# Nanobody substitutions against a LigA subunit domain

The binder covers a largely helical surface of the target, where aromatic and aliphatic side chains lie among lysine, arginine and a few polar loop residues. The target is an extradiol ring-cleavage dioxygenase LigAB LigA subunit domain-containing protein from Pseudomonadota. The binder is a nanobody (VHH) that meets it with all three complementarity-determining regions (CDRs) and part of its framework.

Target sequence: MRDYWVSKLFFDMQQPQAAEEYRANRDKVLDRYPLKPEMRQAIVSDDVATLAKVVNPYLLRFFYVAIGKPESWFLERISKTAQSKEAVHG

Starting nanobody: QLQLVESGGGLVQPGGSLRLSCEASGFTFSLSDMGWYRQAPGKQRELVAFIMIDGMTLYADSVKGRFTISRDNAKNTVYLQMNSLRPEDTAIYYCAKYPDSSWVLRGRSDIYWGKGTPVTVSS

Structures and outcomes are all computed, so each statement about binding rests on a predicted interface, with nothing measured. Numbering runs sequentially along each chain, without an antibody scheme. Each round makes one substitution in the incumbent, the best nanobody so far.

## 1. I111R

I111R, in CDR3, gives a comparable predicted binder, so the starting design remains the incumbent. Isoleucine rests against target Y58; arginine keeps that contact, adds a hydrogen bond to it and reaches target F62. Packing lost at binder M56 and V104 may offset these gains.

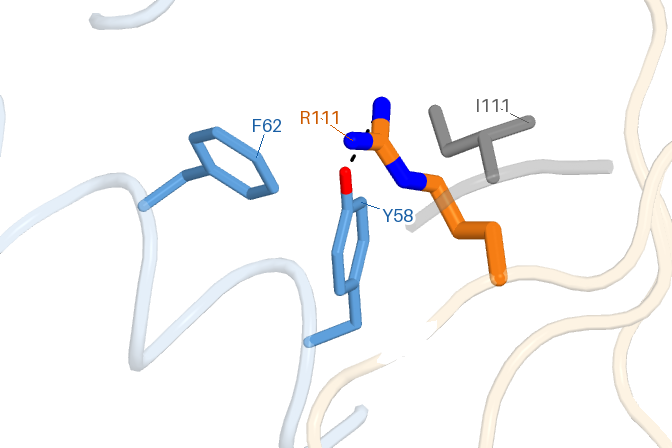
I111R, with the old side chain gray, the new one orange, and target Y58 and F62 blue. In every panel, a dashed line is a polar contact in that particular model; some don't hold up in repeat predictions, and the text doesn't count them.

## 2. Y59F

Y59F in CDR2 leaves predicted binding about level and is not kept. The backbone hydrogen bond to target K8 disappears, and phenylalanine only grazes target K8 and F11. Neither that bond nor the tyrosine hydroxyl seems essential.

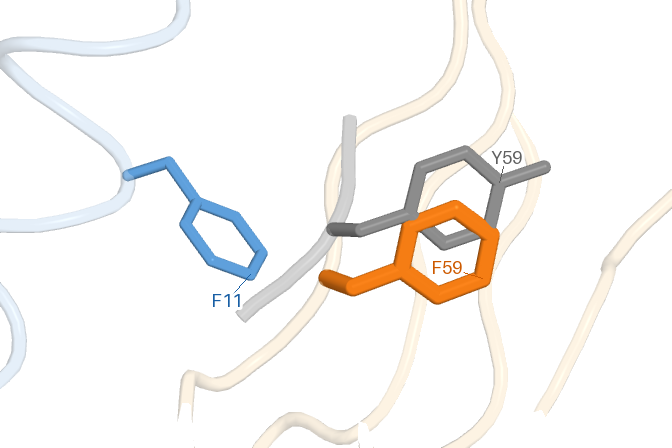
Y59F beside target F11.

## 3. R106H

The CDR3 substitution R106H yields a similar predicted binder, and arginine stays. It only brushes target E86, while histidine finds no lasting contact, so there is probably little to lose here.

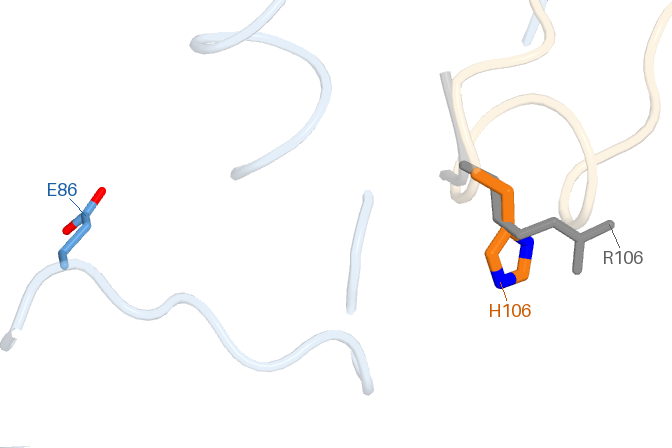
R106H with target E86.

## 4. F50I

With F50I in CDR2, the design is a better predicted binder and becomes the incumbent. Isoleucine retains the ring's contacts with target F11 and L59 but leaves target N56, which binder M52 now touches. A smaller aliphatic side chain may fit this hydrophobic patch more comfortably.

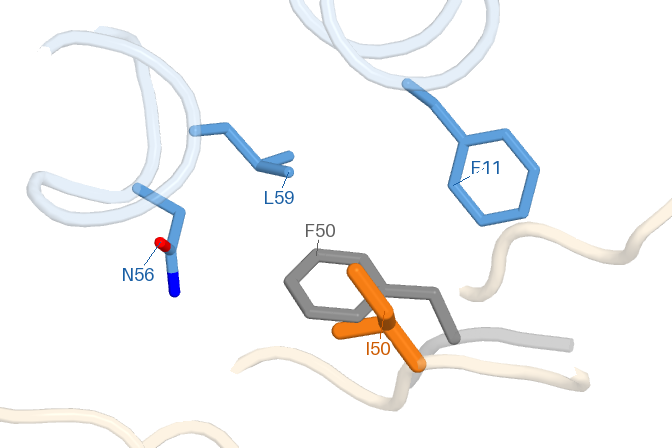
F50I among target F11, N56 and L59.

## 5. I111W

Predicted binding is essentially unchanged by I111W in CDR3, and the incumbent holds. Tryptophan extends the packing from target Y58 to F62, but binder S109 loses its hydrogen bond and packing with target R61. The changes may cancel.

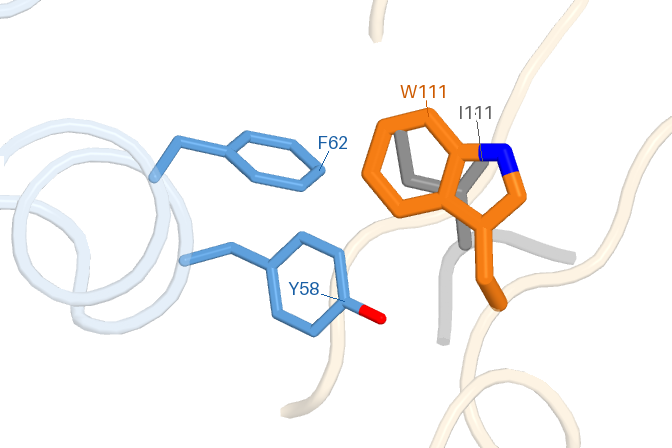
I111W beside target Y58 and F62.

## 6. L58R

L58R, in CDR2, makes a far poorer predicted binder and is dropped. Leucine nestles among target Y4, S7, K8 and F11, whereas the arginine variant cannot be placed reliably. A long, positive side chain plausibly suits neither the aromatic surroundings nor the nearby lysine.

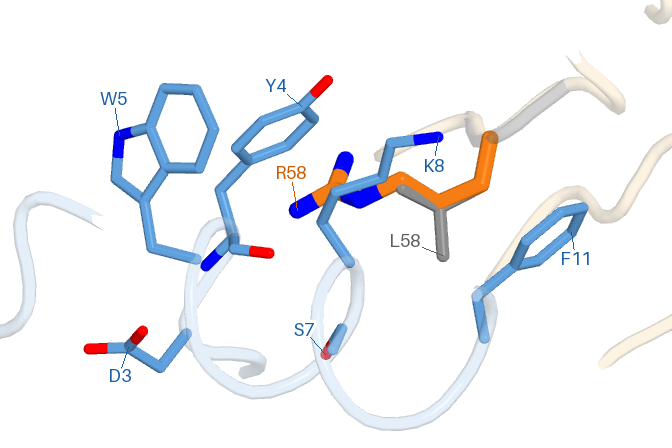
L58R laid onto the earlier pose, with target Y4, S7, K8 and F11.

## 7. D33W

The CDR1 variant D33W is a poorer predicted binder, so aspartate stays. Its salt bridge with target R2 and hydrogen bond to N56 give way to tryptophan packing against target Y58, L59 and F62. The nanobody shifts, perhaps to accommodate the ring, and its residues I50, M52 and D54 each lose a contact.

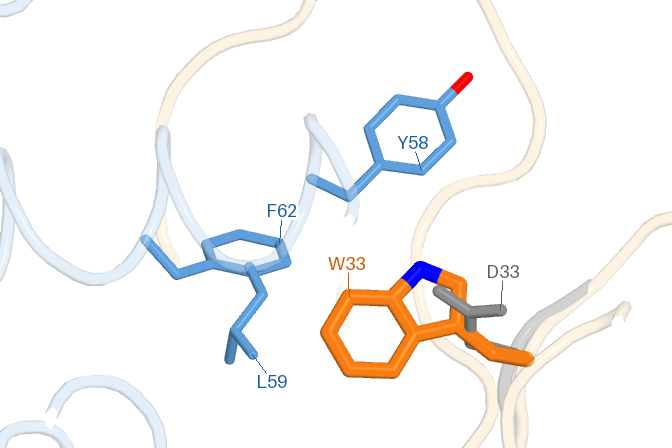
D33W with target Y58, L59 and F62, the old binder laid onto the new pose.

## 8. D54M

A much poorer predicted binder results from D54M in CDR2, and it is set aside. Aspartate lies against target R2 and hydrogen bonds to its backbone. Methionine is ill suited to that bond, a possible cause, though the variant has no trustworthy pose to inspect.

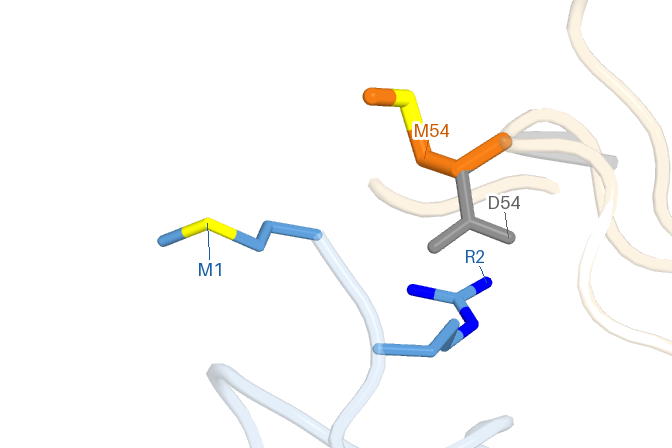
D54M laid onto the earlier pose, with target M1 and R2.

## 9. V104I

V104I in CDR3 gives a better predicted binder and is carried forward. Valine touches target P57 and F74, and isoleucine keeps only P57. The benefit may come through the surrounding loop: binder S101 now meets target I78, and binder L105 trades target A82 for L75 and S79.

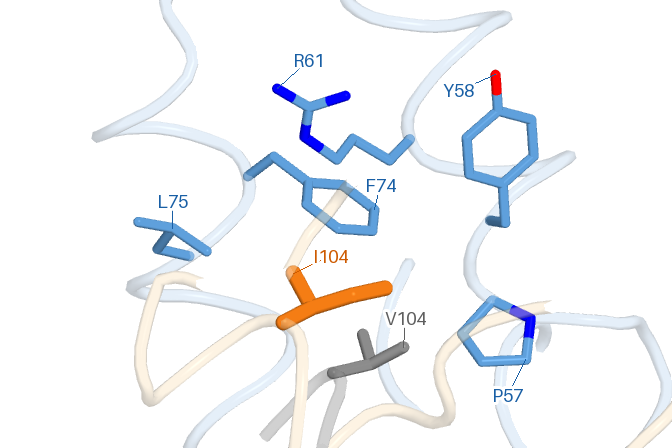
V104I with target P57, Y58, R61, F74 and L75.

## 10. Y98A

With Y98A in CDR3, the nanobody is a far poorer predicted binder, and tyrosine is retained. The ring lies against target N56 and Y58, which alanine hardly reaches. The pose moves and binder S101 and L105 both lose target I78, suggesting that the tyrosine helps seat the whole loop.

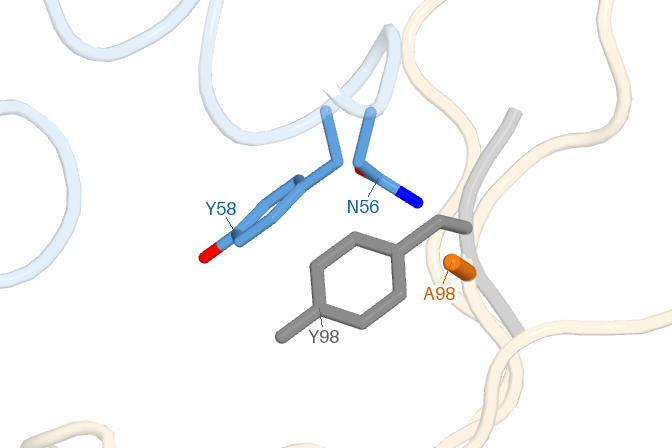
Y98A beside target N56 and Y58.

## 11. D110N

D110N, in CDR3, produces a roughly equivalent predicted binder and is not adopted. Aspartate skims target Y58 and asparagine has no stable partner, so this charge appears to matter little.

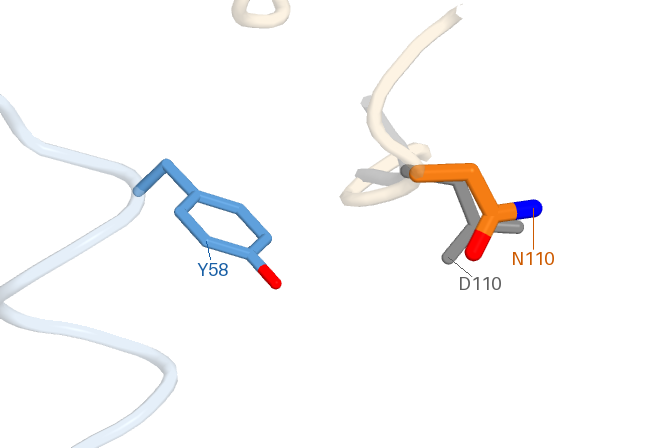
D110N with target Y58.

## 12. M56E

The CDR2 substitution M56E makes a much poorer predicted binder and is discarded. Methionine lies against target R2 and Y4, while glutamate scarcely touches either, and binder D54 also loses its hold on R2. Despite the arginine's positive charge, this spot seems to prefer nonpolar packing to a carboxylate.

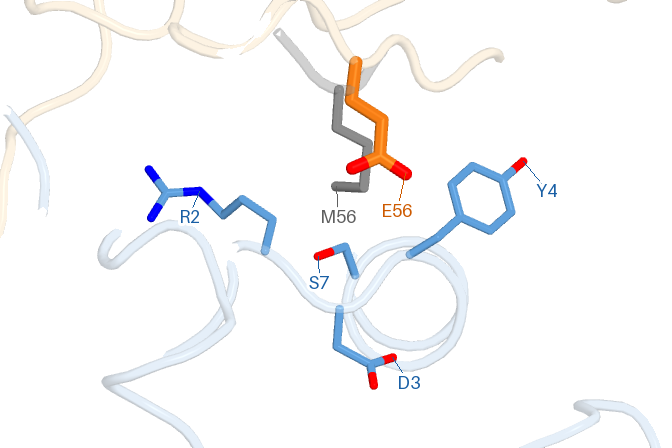
M56E with target R2, D3, Y4 and S7.

## 13. S101L

The S101L variant, altered in CDR3, is a better predicted binder and takes over as incumbent. Both residues touch target I78, but leucine offers it more hydrophobic surface. That may outweigh packing lost at binder Y98 and L105, and the approach of binder D61 to the like-charged target D12.

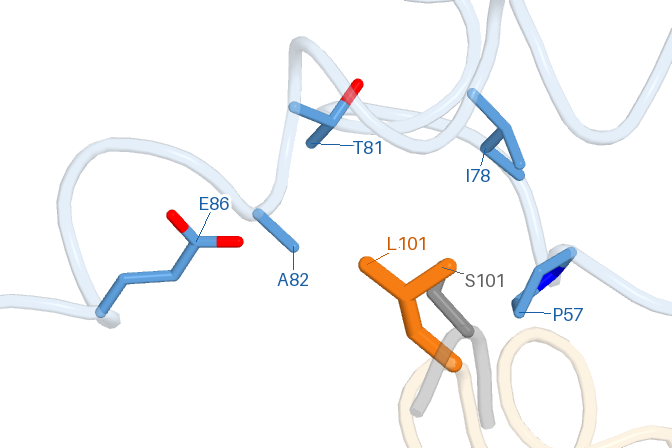
S101L with target P57, I78, T81, A82 and E86.

## 14. L58M

L58M in CDR2 yields a far poorer predicted binder, so leucine stays. Both side chains meet target Y4, S7, K8 and F11. Binder A60 loses target F11 while binder Y98 regains target N56, which hardly explains so large a drop. Leucine's branched shape may matter.

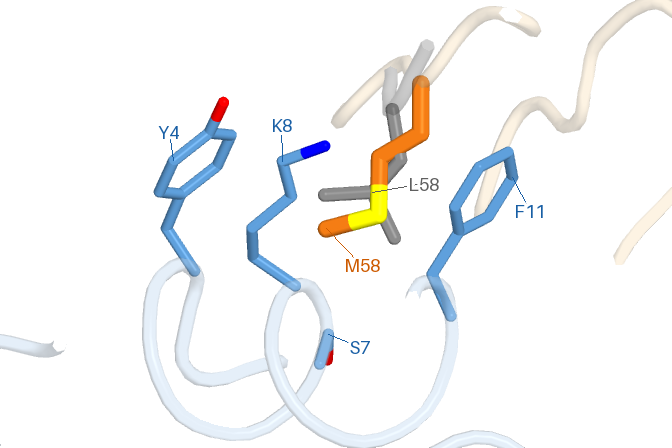
L58M among target Y4, S7, K8 and F11.

## 15. I50L

I50L, in CDR2, produces a better predicted binder, the new incumbent. Both isomers touch target F11 and L59. Moving the branch point may let neighbors settle: binder Y37 and Y98 gain hydrogen bonds to target Q14, and Y98 again meets target N56.

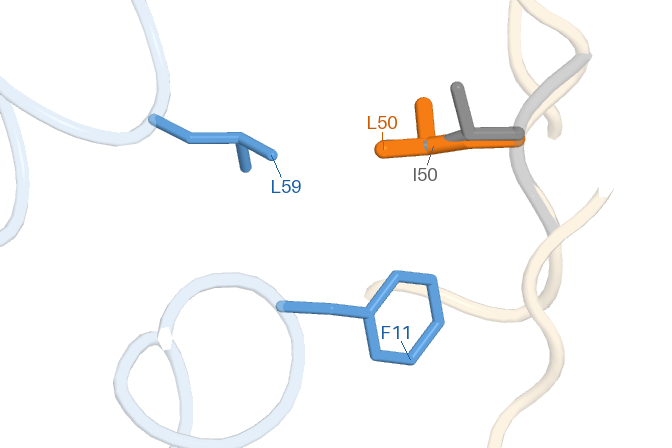
I50L beside target F11 and L59.

## 16. M52L

M52L in CDR2 is neither a better nor a poorer predicted binder to any clear degree, and methionine remains. Leucine swaps contact with target N56 for R2, and binder S109 loses a hydrogen bond to target E71, apparently at little net cost.

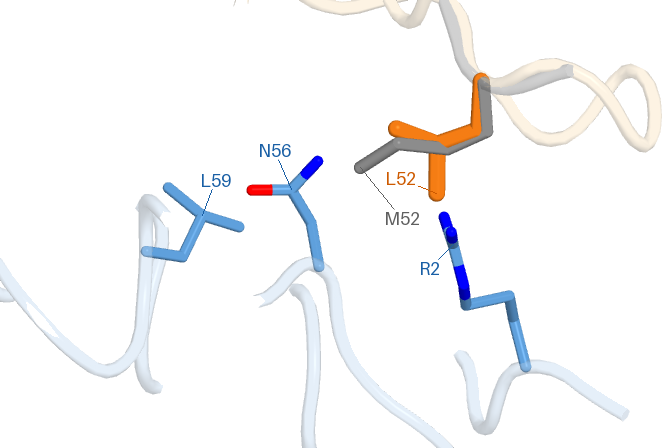
M52L with target R2, N56 and L59.

## 17. L58V

Carrying L58V in CDR2, the design is a poorer predicted binder and is passed over. Valine keeps target Y4, K8 and F11 but no longer reaches S7. Binder L47, L50 and M52 also lose contacts, despite gains around target R2 and D3. The shorter side chain probably underfills the site.

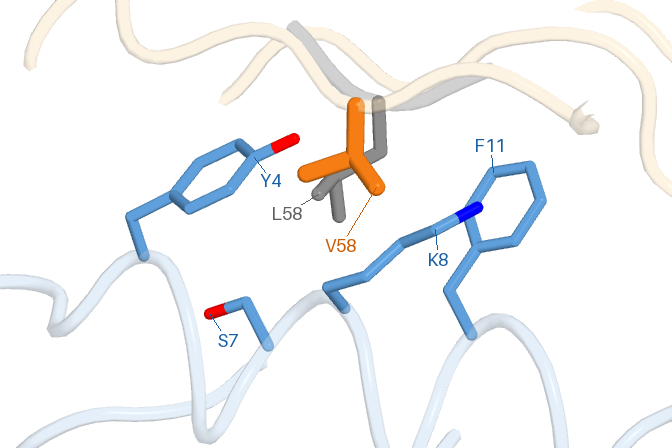
L58V among target Y4, S7, K8 and F11.

## 18. D33S

D33S in CDR1 gives a comparable predicted binder, and the incumbent stands. Serine preserves the hydrogen bond to target N56 without the salt bridge to R2, suggesting that a small polar side chain matters more here than charge.

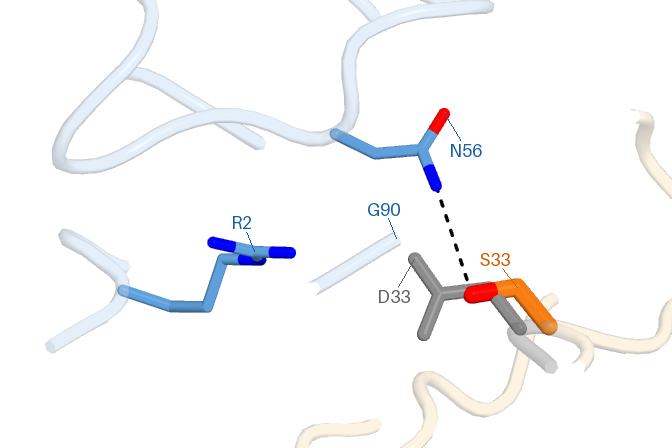
D33S with target R2, N56 and G90.

## The best design

The incumbent from round 15 is the best overall and a far better predicted binder than the start. It carries F50L (by way of isoleucine), S101L and V104I.

Final nanobody: QLQLVESGGGLVQPGGSLRLSCEASGFTFSLSDMGWYRQAPGKQRELVALIMIDGMTLYADSVKGRFTISRDNAKNTVYLQMNSLRPEDTAIYYCAKYPDLSWILRGRSDIYWGKGTPVTVSS

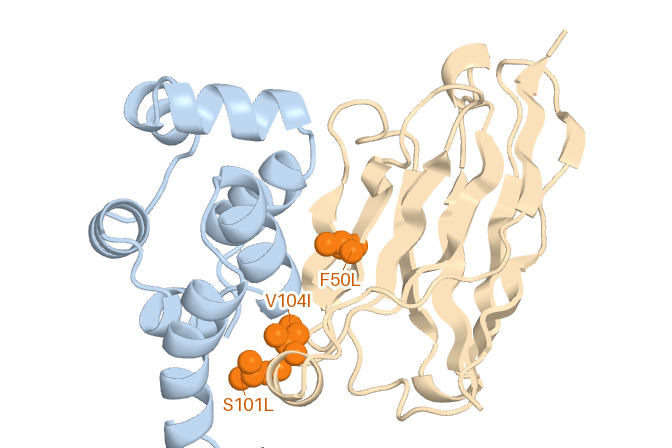
The final complex, with the target pale blue, the binder pale orange and side chains that differ from the start as orange spheres.

## What this target wants

The predictions favor closely fitted aliphatic side chains around target F11. Leucine is the best residue tried at binder position 50, against target F11 and L59, and at position 58, among target Y4, S7, K8 and F11. In CDR3 they favor keeping tyrosine at 98 against target N56 and Y58, with leucine at 101 and isoleucine at 104 covering the hydrophobic surface around target P57 and I78.

Near target R2, the predictions favor keeping binder D54 and M56, along with a small side chain at 33 that can hydrogen bond to target N56. The substitutions tried at binder positions 52, 59, 106, 110 and 111 make little difference. The changes to avoid, by these predictions, are a bulky ring at 33, methionine at 54, glutamate at 56, truncation at 98, and even conservative replacement of leucine at 58.